Student: The target is a DUF1059 domain-containing protein from Dehalococcoidia: MASFKCSDIGMKCGFEVKDDNEKELLHLIGHHAEETHGMKTIPADTMEKINKAIKPPVKDMPSVSHTHEKHDHH

The starting antibody Fv, numbered sequentially along each chain, is: VH: QVQLQQPGAELVKPGASVKMSCKASGYTFTSHWMTWVKQRPGQGLEWIGDILPKSGVKNYNEKFKSKATLTVDTSSSTAYMQLRSLTSEDSAVYYCARLLFSIFPTEPEDDYWGQGTSVTVSS VL: DIVLTQSPVSLAVSLGQRATISCRASESILSAGGDELYWYQQKPGQAPKLLIYRASNLASGIPARFSGSGSRTDFTLTIHPVEADDVATYYCQQGYDQTWTFGGGTKLEIK

Here is the predicted structure of the unmutated complex.
């Protein structure tokens, strides 16, 4: 599974998502950005950071998951 | 058939608050941003902020953060804007609108605007 | 905030001629989905109406004599041929940032 973490692009967010399909991974990231961060579009430079932060499937390692938090961490 | 219904006029006193409604019909209310726009007489358009009813997440123009509060009631498909500490500068037409946006490119949808609520702040 | 500068503030155009309205953004408004520049028409006493979305796409029900062009920071609305029904104020709006902004408006008159 390919994966993404919001923290990998410098955001204070525990969001993590995994999907076998990179297109679906991007859709999940987009829904999160809209519903959690109030984004109505994704800036081109932010999309570039997202694409660079997408990790390819780990061959022999178990998937890593993280619970999404609803508030900013201090 | 999408409709955004706003009250036509509000007459209010300086220092008071007003809460105006925007009742939506003809679409899935929770799935679309609701935007609020101010227009003073003979002036241009000013974006106040928006709210996504599904999550309650909001964006505000910094100019309006201490002036406006955006809320929704999803059970009645109604968005609200409250303006506080009213002055003559707040006398304007206030529109609610469902504006076109896309986090990913999709088929286009039309924009929809309410008729506007004319707020008059008078002593 | 992204500042949108419209020019001219007003213009007068003869029926059948070309009207050209400029909108300049203080920074690039290119998103993953394209340039987030929107054009609206507003007639006196009415709400605004969308004409052009994402810089160059004609909105539903809008006549083909309206067109948009430009990219990143420099955008143009063109009306050709101008008709009497086009007397209105035109606004650009950016949808790139979380905080949206409008241009100052351009008033079109028939001369």
């Amino acid at each position: 599974m390919a994966s993404f973490k919001c923290s990998d692009i410098g955001m204070k967010c525990g969001f993590e998502v995994k999907d076998d399909n990179e297109k679906e991974l991007l859709h999940l990231i987009g829904h999160h950005a809209e519903e959690t961060h109030g984004m109505k579009t994704i800036p081109a430079d932010t999309m570039e950071k997202i694409n660079k932060a997408i990790k390819p499937p780990v061959k022999d390692m178990p998937s890593v998951s993280h619970t999404h938090e609803k508030h900013d961490h201090h | 058939q999408v409709q955004l219904q706003q009250p036509g006029a509000e007459l209010v006193k300086p220092g008071a608050s007003v809460k105006m409604s925007c009742k939506a019909s003809g679409y899935t209310f929770t799935s679309h941003w609701m935007t609020w726009v101010k227009q003073r007489p003979g002036q241009g358009l000013e974006w106040i902020g928006d709210i996504l009813p599904k999550s309650g997440v909001k964006n505000y123009n910094e100019k309006f953060k201490s002036k406006a509060t955006l809320t929704v009631d999803t059970s009645s498909s109604t968005a609200y804007m409250q303006l506080r500490s009213l002055t003559s500068e707040d006398s304007a037409v206030y529109y609610c609108a469902r504006l076109l946006f896309s986090i990913f490119p999709t088929e286009p949808e039309d924009d929809y605007w309410g008729q506007g609520t004319s707020v008059t702040v008078s002593s | 905030d992204i500042v949108l500068t419209q020019s001219p503030v007003s213009l007068a155009v003869s029926l059948g001629q070309r009207a050209t309205i400029s909108c300049r953004a203080s920074e690039s408004i290119l998103s993953a989905g394209g340039d987030e520049l929107y054009w609206y028409q507003q007639k006196p006493g009415q709400a605004p109406k969308l004409l052009i979305y994402r810089a160059s796409n004609l909105a539903s029900g809008i006549p083909a004599r309206f067109s948009g062009s430009g990219s990143r920071t420099d955008f143009t609305l063109t009306i050709h041929p101008v008709e009497a029904d086009d007397v209105a104020t035109y606004y650009c709006q950016q949808g790139y940032d979380q905080t949206w902004t409008f241009g100052g408006g351009t008033k079109l008159e028939i001369k």

Tutor: The structures and binding effects here are all computed, and only experiments could confirm them.

Student: Is H:Trp33Asn predicted to compromise binding relative to the starting sequence?

Tutor: Yes, it compromises it. H: and L: mark the heavy and light chains, and target residues have no prefix. H:Trp33, in CDR-H1, hydrogen-bonds to Glu34 and rests against Glu34, Gly38 and Lys40. The asparagine variant cannot be placed reliably, so I can only infer that a small polar group replaces the ring poorly.

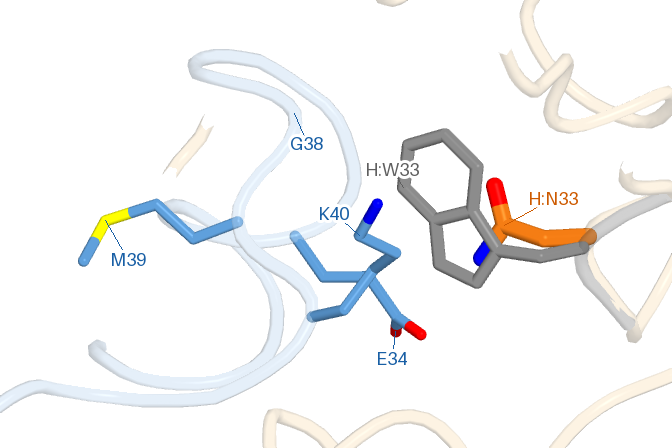
H:Trp33Asn is overlaid on the parent's pose near Glu34, Gly38, Met39 and Lys40, with the old side chain gray, the new one orange and target residues blue. These views use one predicted model apiece and draw its polar contacts as dashes; the text counts only contacts that most of the models share.

Student: How does H:Trp33Phe with L:Asp97Gly fare in the predictions?

Tutor: It fares better, and becomes the parent sequence for the next round. Phenylalanine gives up the Glu34 hydrogen bond but keeps a ring against Gly38 and Lys40. L:97, in CDR-L3, only grazes Lys40 before and after, while H:Ser102 gains a backbone bond to that lysine. Neither mutation can take sole credit.

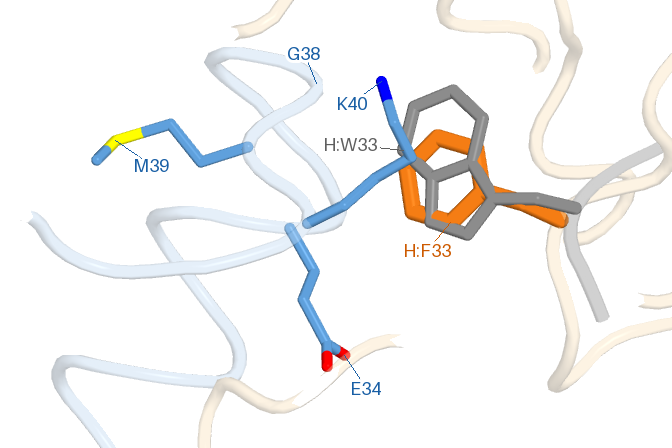
H:Trp33Phe is shown with Glu34, Gly38, Met39 and Lys40.

Student: Is H:Phe33Ala with H:Ser102Gly a predicted improvement over the parent sequence?

Tutor: No, it's a large step backward. The pair removes the ring covering Gly38 and Lys40, and the CDR-H3 serine that hydrogen-bonds to Thr41. No trustworthy pose emerges, though the previous rounds make me suspect the missing ring.

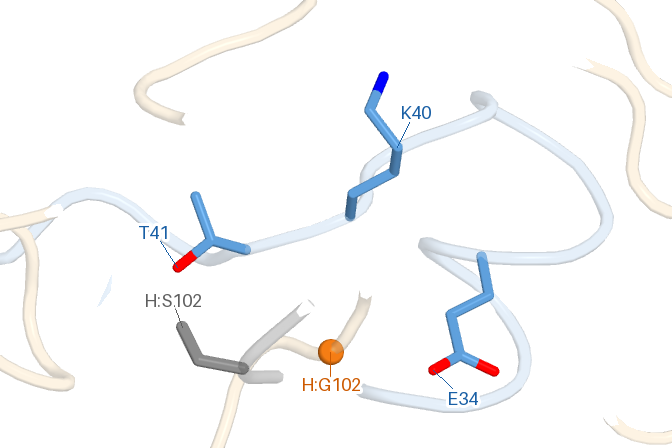
H:Ser102Gly is overlaid on the parent's pose near Glu34, Lys40 and Thr41.

Student: Would H:Ile103Tyr with L:Gly97Tyr be expected to compromise binding?

Tutor: Yes, it would. H:Ile103 nestles between the target's helix, at Gly30 and Glu34, and the loop from Met39 to Ile42. Tyrosine keeps the Lys40 backbone bond but otherwise holds only Gly30 and Ile42. L:Tyr97 reaches Met39, Thr41 and Pro43, yet H:Ser102 loses its Lys40 bond and L:Ser31 leaves Thr41. Either ring may be too bulky.

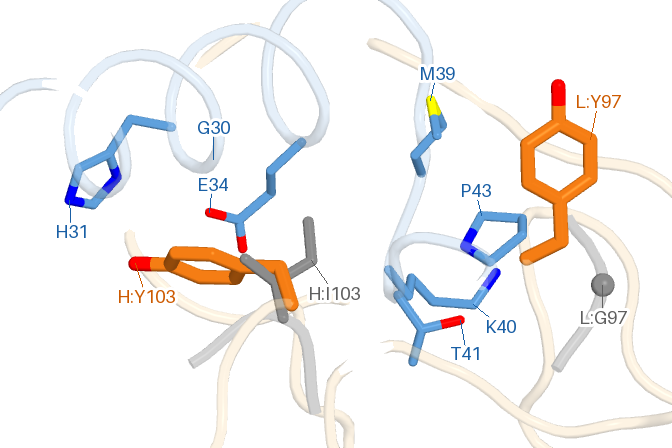
H:Ile103Tyr and L:Gly97Tyr are shown with Gly30, His31, Glu34, Met39, Lys40, Thr41 and Pro43.

Student: How is H:Ser102Gly predicted to fare alone?

Tutor: About equally, so the parent stays. Glycine preserves the backbone bond to Lys40, and losing the Thr41 hydrogen bonds from this position and L:Ser31 has little apparent cost. That points to H:Phe33Ala as the main cause of the earlier large drop.

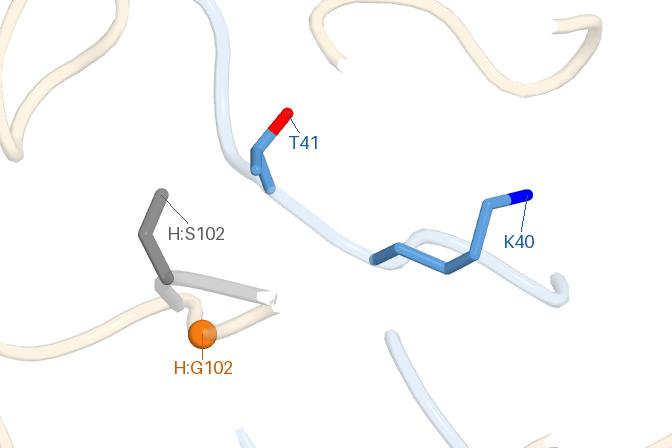
H:Ser102Gly is shown with Lys40 and Thr41.

Student: Does L:Tyr96Ser improve on the parent's modelled binding?

Tutor: No, it's on par. Tyrosine lies against Pro43, whereas serine just brushes Pro43 and Thr41. The neighboring CDR-L3 backbone gains bonds, from L:Gly95 to Thr41 and from L:Gly97 to Lys40 and Thr41, while L:Ser31 and L:Glu36 lose theirs to Thr41. The changes may cancel.

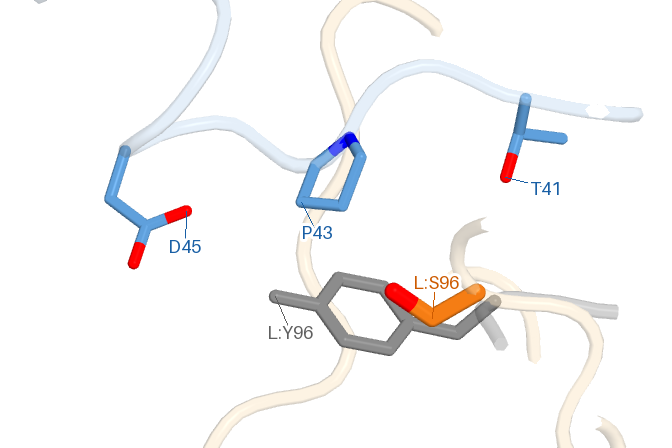
L:Tyr96Ser is shown with Thr41, Pro43 and Asp45.

Student: Does L:Gly95Ala with L:Tyr96Leu compromise predicted binding?

Tutor: No, it's an improvement, and both carry forward. L:95 goes from skimming Thr41 to bonding with it through the backbone, and L:Gly97 bonds to Lys40 and Thr41, although H:Ser102 loses its Lys40 bond and L:Ser31 its hold on Thr41. The serine variant made similar bonds without benefit. Leucine's nonpolar contact with Pro43 may make the difference, or alanine may steady the loop.

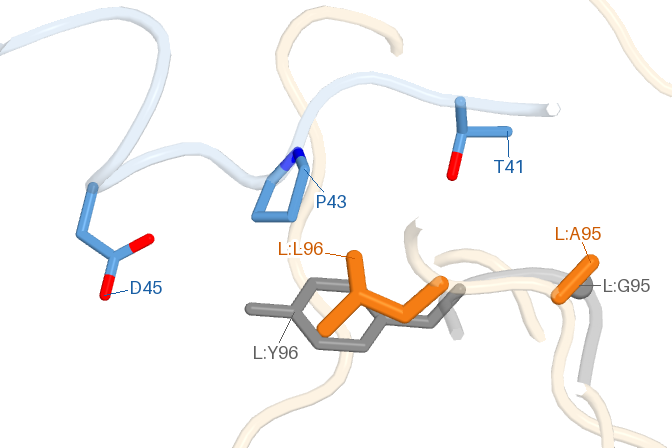
L:Gly95Ala and L:Tyr96Leu are shown with Thr41, Pro43 and Asp45.

Student: How does L:Gln98Thr compare with the new parent?

Tutor: It is predicted to fare about equally, and is not kept. Threonine retains the Met39 contact and the backbone bond to Lys40, but seems too short to reach the His37 backbone. H:Ile103 gains a Lys40 backbone bond and touches Ala33, which may compensate.

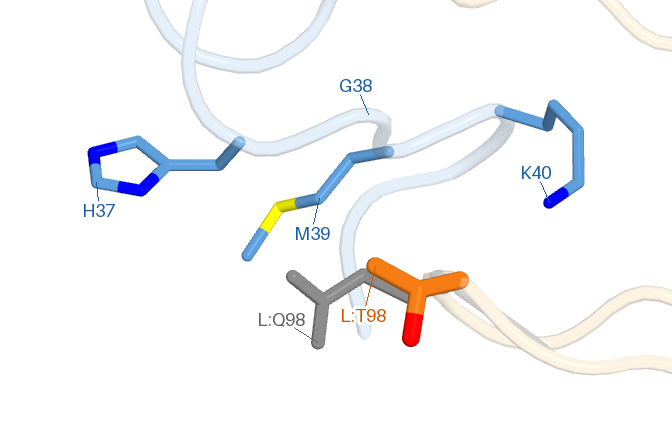
L:Gln98Thr is shown with His37, Gly38, Met39 and Lys40.

Student: Is L:Trp100Leu an expected improvement?

Tutor: Yes, an improvement, and it joins the parent sequence. Both side chains lean on Lys40 from CDR-L3. With leucine, H:Phe33 also meets Met39 and H:Ile103 gains a backbone bond to Lys40, though H:Phe104 leaves Leu26. Lysine's hydrocarbon stem suits a nonpolar neighbor, and a smaller one may let the loop settle more closely.

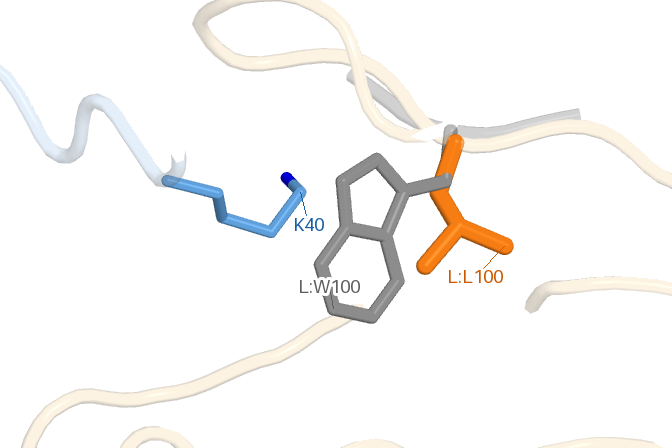
L:Trp100Leu is shown with Lys40.

Student: Is binding predicted to suffer with L:Leu30Asn and L:Gly97Leu?

Tutor: Yes, the pair compromises it. In CDR-L1, asparagine keeps the backbone bond to Ala44 but loses leucine's nonpolar contact there. L:Leu97 adds contacts with Met39 and Pro43, while H:Phe33 and H:Asp50 stop pressing against Lys40. A side chain at L:97 may disturb the lysine's seating, but L:Asn30 could share the blame.

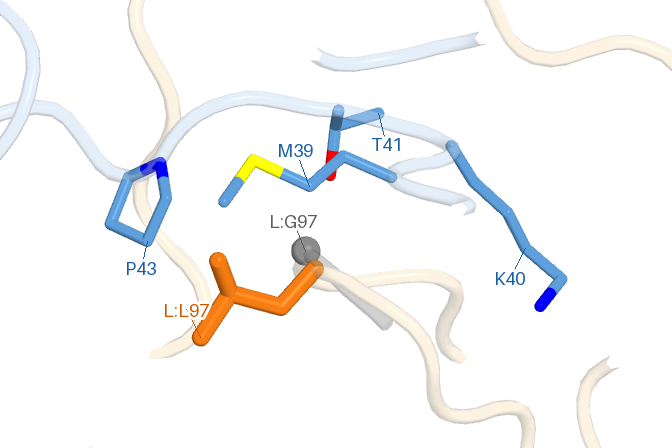
L:Gly97Leu is shown with Met39, Lys40, Thr41 and Pro43.

Student: How does H:Ser102Gly fare on the current parent?

Tutor: About equally, by prediction. The serine now hardly meets Lys40 or Thr41, so there is little to lose. Glycine makes a backbone bond to Lys40 without a clear benefit, and serine stays.

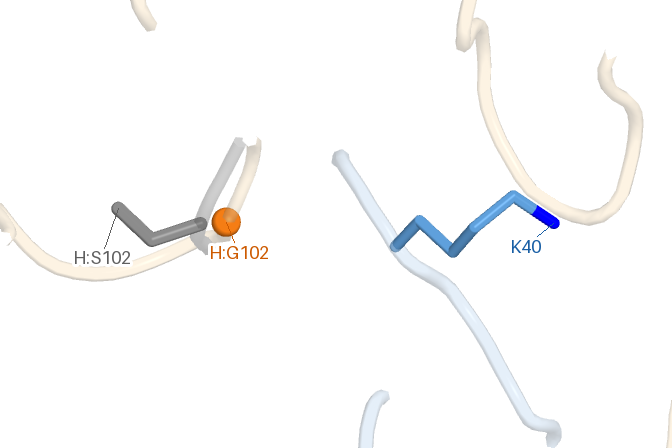
H:Ser102Gly is shown beside Lys40.

Student: Is H:Phe101Asp an improvement in modelled binding?

Tutor: No, it's on par. Both residues touch Lys40 from CDR-H3. An acid might seem a natural partner for lysine, but no new salt bridge appears, perhaps because H:Asp50 already pairs with that charge.

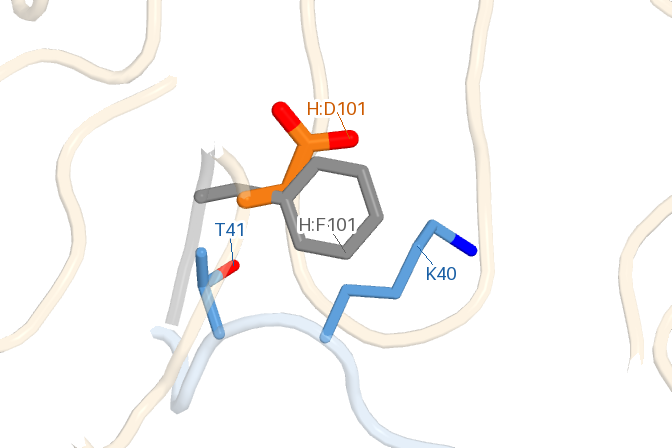
H:Phe101Asp is shown with Lys40 and Thr41.

Student: Does H:Phe101Pro with L:Leu100Phe compromise expected binding?

Tutor: No, it matches the parent, which stays. Both positions still touch Lys40, and the proline and L:Ser31 pick up Thr41. Together with the aspartate result, this suggests that H:101 does not need an aromatic ring.

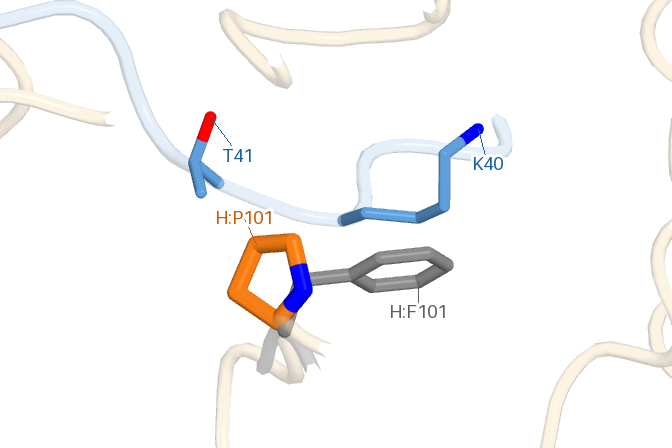
H:Phe101Pro is shown with Lys40 and Thr41, with the parent overlaid on the new pose.

Student: What do the predictions say about H:Leu52Phe with H:Val57Lys?

Tutor: That variant fares about equally, and is not kept. In CDR-H2, phenylalanine covers Glu34 and Glu35 as leucine does. Lysine keeps valine's Gly38 contact and trades Glu35 for Thr36 and His37. Its charge finds no salt bridge, which may be why it adds little.

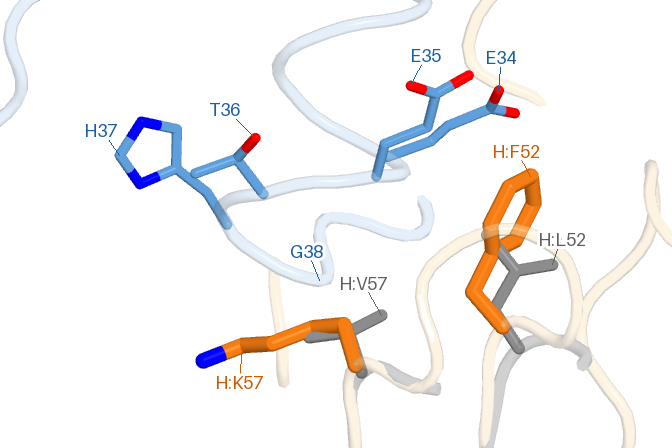
H:Leu52Phe and H:Val57Lys are shown with Glu34, Glu35, Thr36, His37 and Gly38.

Student: Is H:Leu52Tyr with L:Gly97Ile a predicted improvement?

Tutor: No, it's a step backward. Tyrosine still covers Glu34 and Glu35. Isoleucine reaches Met39 and Pro43, but backbone bonding to Thr41 shifts from L:95 and L:97 to L:96. H:Asp50 fits less closely against Lys40, and H:Phe33 leaves Glu34. Bulk at L:97 again accompanies a decline, although always alongside another mutation.

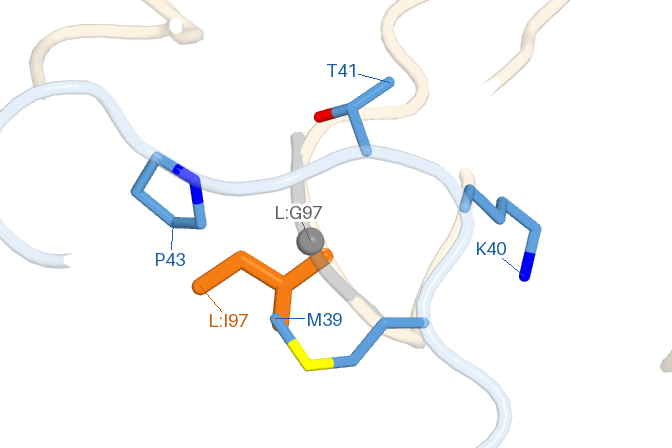
L:Gly97Ile is shown with Met39, Lys40, Thr41 and Pro43.

Student: Would H:Phe104Trp with L:Leu96Met compromise binding in the predictions?

Tutor: No, it matches the parent, so neither is adopted. H:Phe104 sits on the helix at His27 and Gly30. Tryptophan leaves His27, keeps Gly30, spreads to Leu26, Ile42 and Met47, and hydrogen-bonds to the Leu26 backbone. Methionine preserves the Pro43 contact. The contacts don't explain why this wider reach brings no gain.

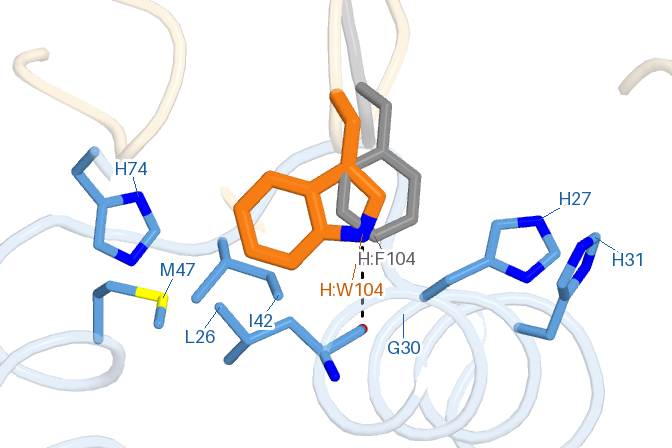
H:Phe104Trp is shown with Leu26, His27, Gly30, His31, Ile42, Met47 and His74.

Student: How is L:Ala32His expected to fare?

Tutor: About equally, and alanine stays. Either residue touches Met47 and bonds backbone to backbone with Ile42. That bond needs no particular side chain, which probably makes this CDR-L1 position tolerant.

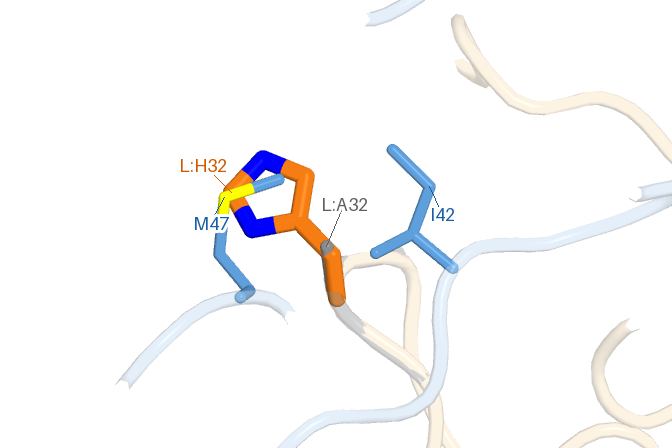
L:Ala32His is shown with Ile42 and Met47.

Student: Is H:Val57Asn with H:Ile103Tyr a predicted improvement?

Tutor: No, it's a large step backward. Asparagine swaps valine's contacts with Glu35 and Gly38 for a hydrogen bond to the Thr36 backbone. Tyrosine bonds to His31 but loses Met39, Thr41 and the Lys40 backbone bond. Both H:Tyr103 variants loosen this position's hold on the loop, so I suspect the ring, though it never appears alone.

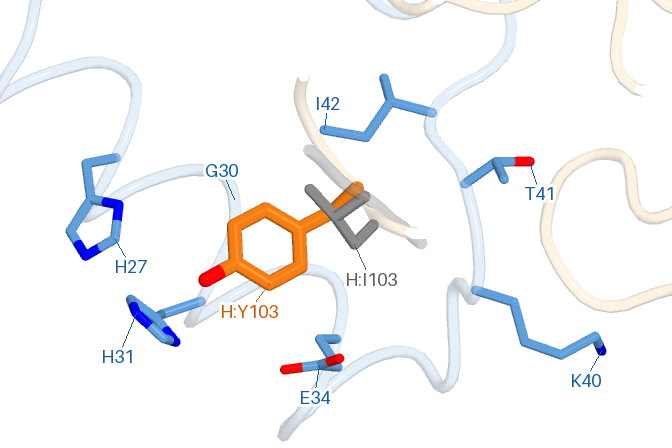
H:Ile103Tyr is shown with His27, Gly30, His31, Glu34, Lys40, Thr41 and Ile42.

Student: Which design comes out best overall?

Tutor: The one carrying H:Trp33Phe, L:Gly95Ala, L:Tyr96Leu, L:Asp97Gly and L:Trp100Leu. It is predicted to bind far better than the start, with moderate confidence in its modelled interface.

Its sequence is: VH: QVQLQQPGAELVKPGASVKMSCKASGYTFTSHFMTWVKQRPGQGLEWIGDILPKSGVKNYNEKFKSKATLTVDTSSSTAYMQLRSLTSEDSAVYYCARLLFSIFPTEPEDDYWGQGTSVTVSS VL: DIVLTQSPVSLAVSLGQRATISCRASESILSAGGDELYWYQQKPGQAPKLLIYRASNLASGIPARFSGSGSRTDFTLTIHPVEADDVATYYCQQALGQTLTFGGGTKLEIK

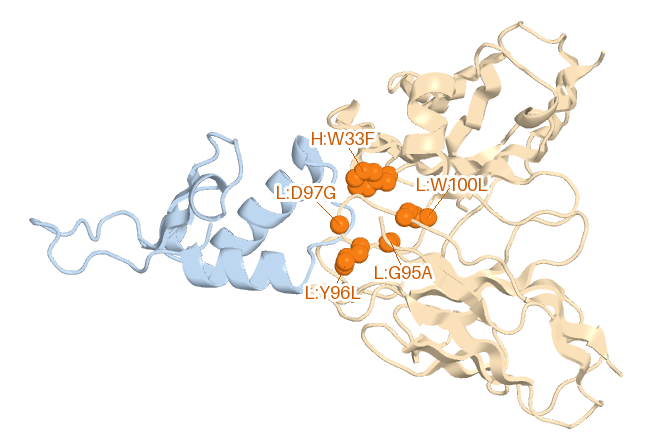
The final complex has the target in pale blue, the binder in pale orange and the side chains that differ from the start as orange spheres.

Student: What does this target want from a binder?

Tutor: The predictions favor a close fit around the loop from Gly38 to Pro43, centered on Lys40. H:Asp50 pairs with the lysine's charge, flanked by an aromatic ring at H:33 and a nonpolar residue at L:100, where leucine beats tryptophan. The backbones of H:103, L:95, L:97 and L:98 bond to Lys40 or Thr41, while CDR-L1 holds the backbones of Ile42 and Ala44.

The favored side chains also include branched isoleucine at H:103, between helix and loop, glycine at L:97, and leucine at L:96 against Pro43, paired with alanine at L:95. On the helix, H:Phe104 covers His27 and Gly30, and H:Lys54 forms a salt bridge with Glu35, though that lysine is never varied. H:101, H:102 and L:32 appear tolerant.

The predictions argue against small residues at H:33 and, on the evidence of paired mutations only, against tyrosine at H:103 and bulk at L:97. Extra contacts tend not to help when they unsettle the fit around Lys40.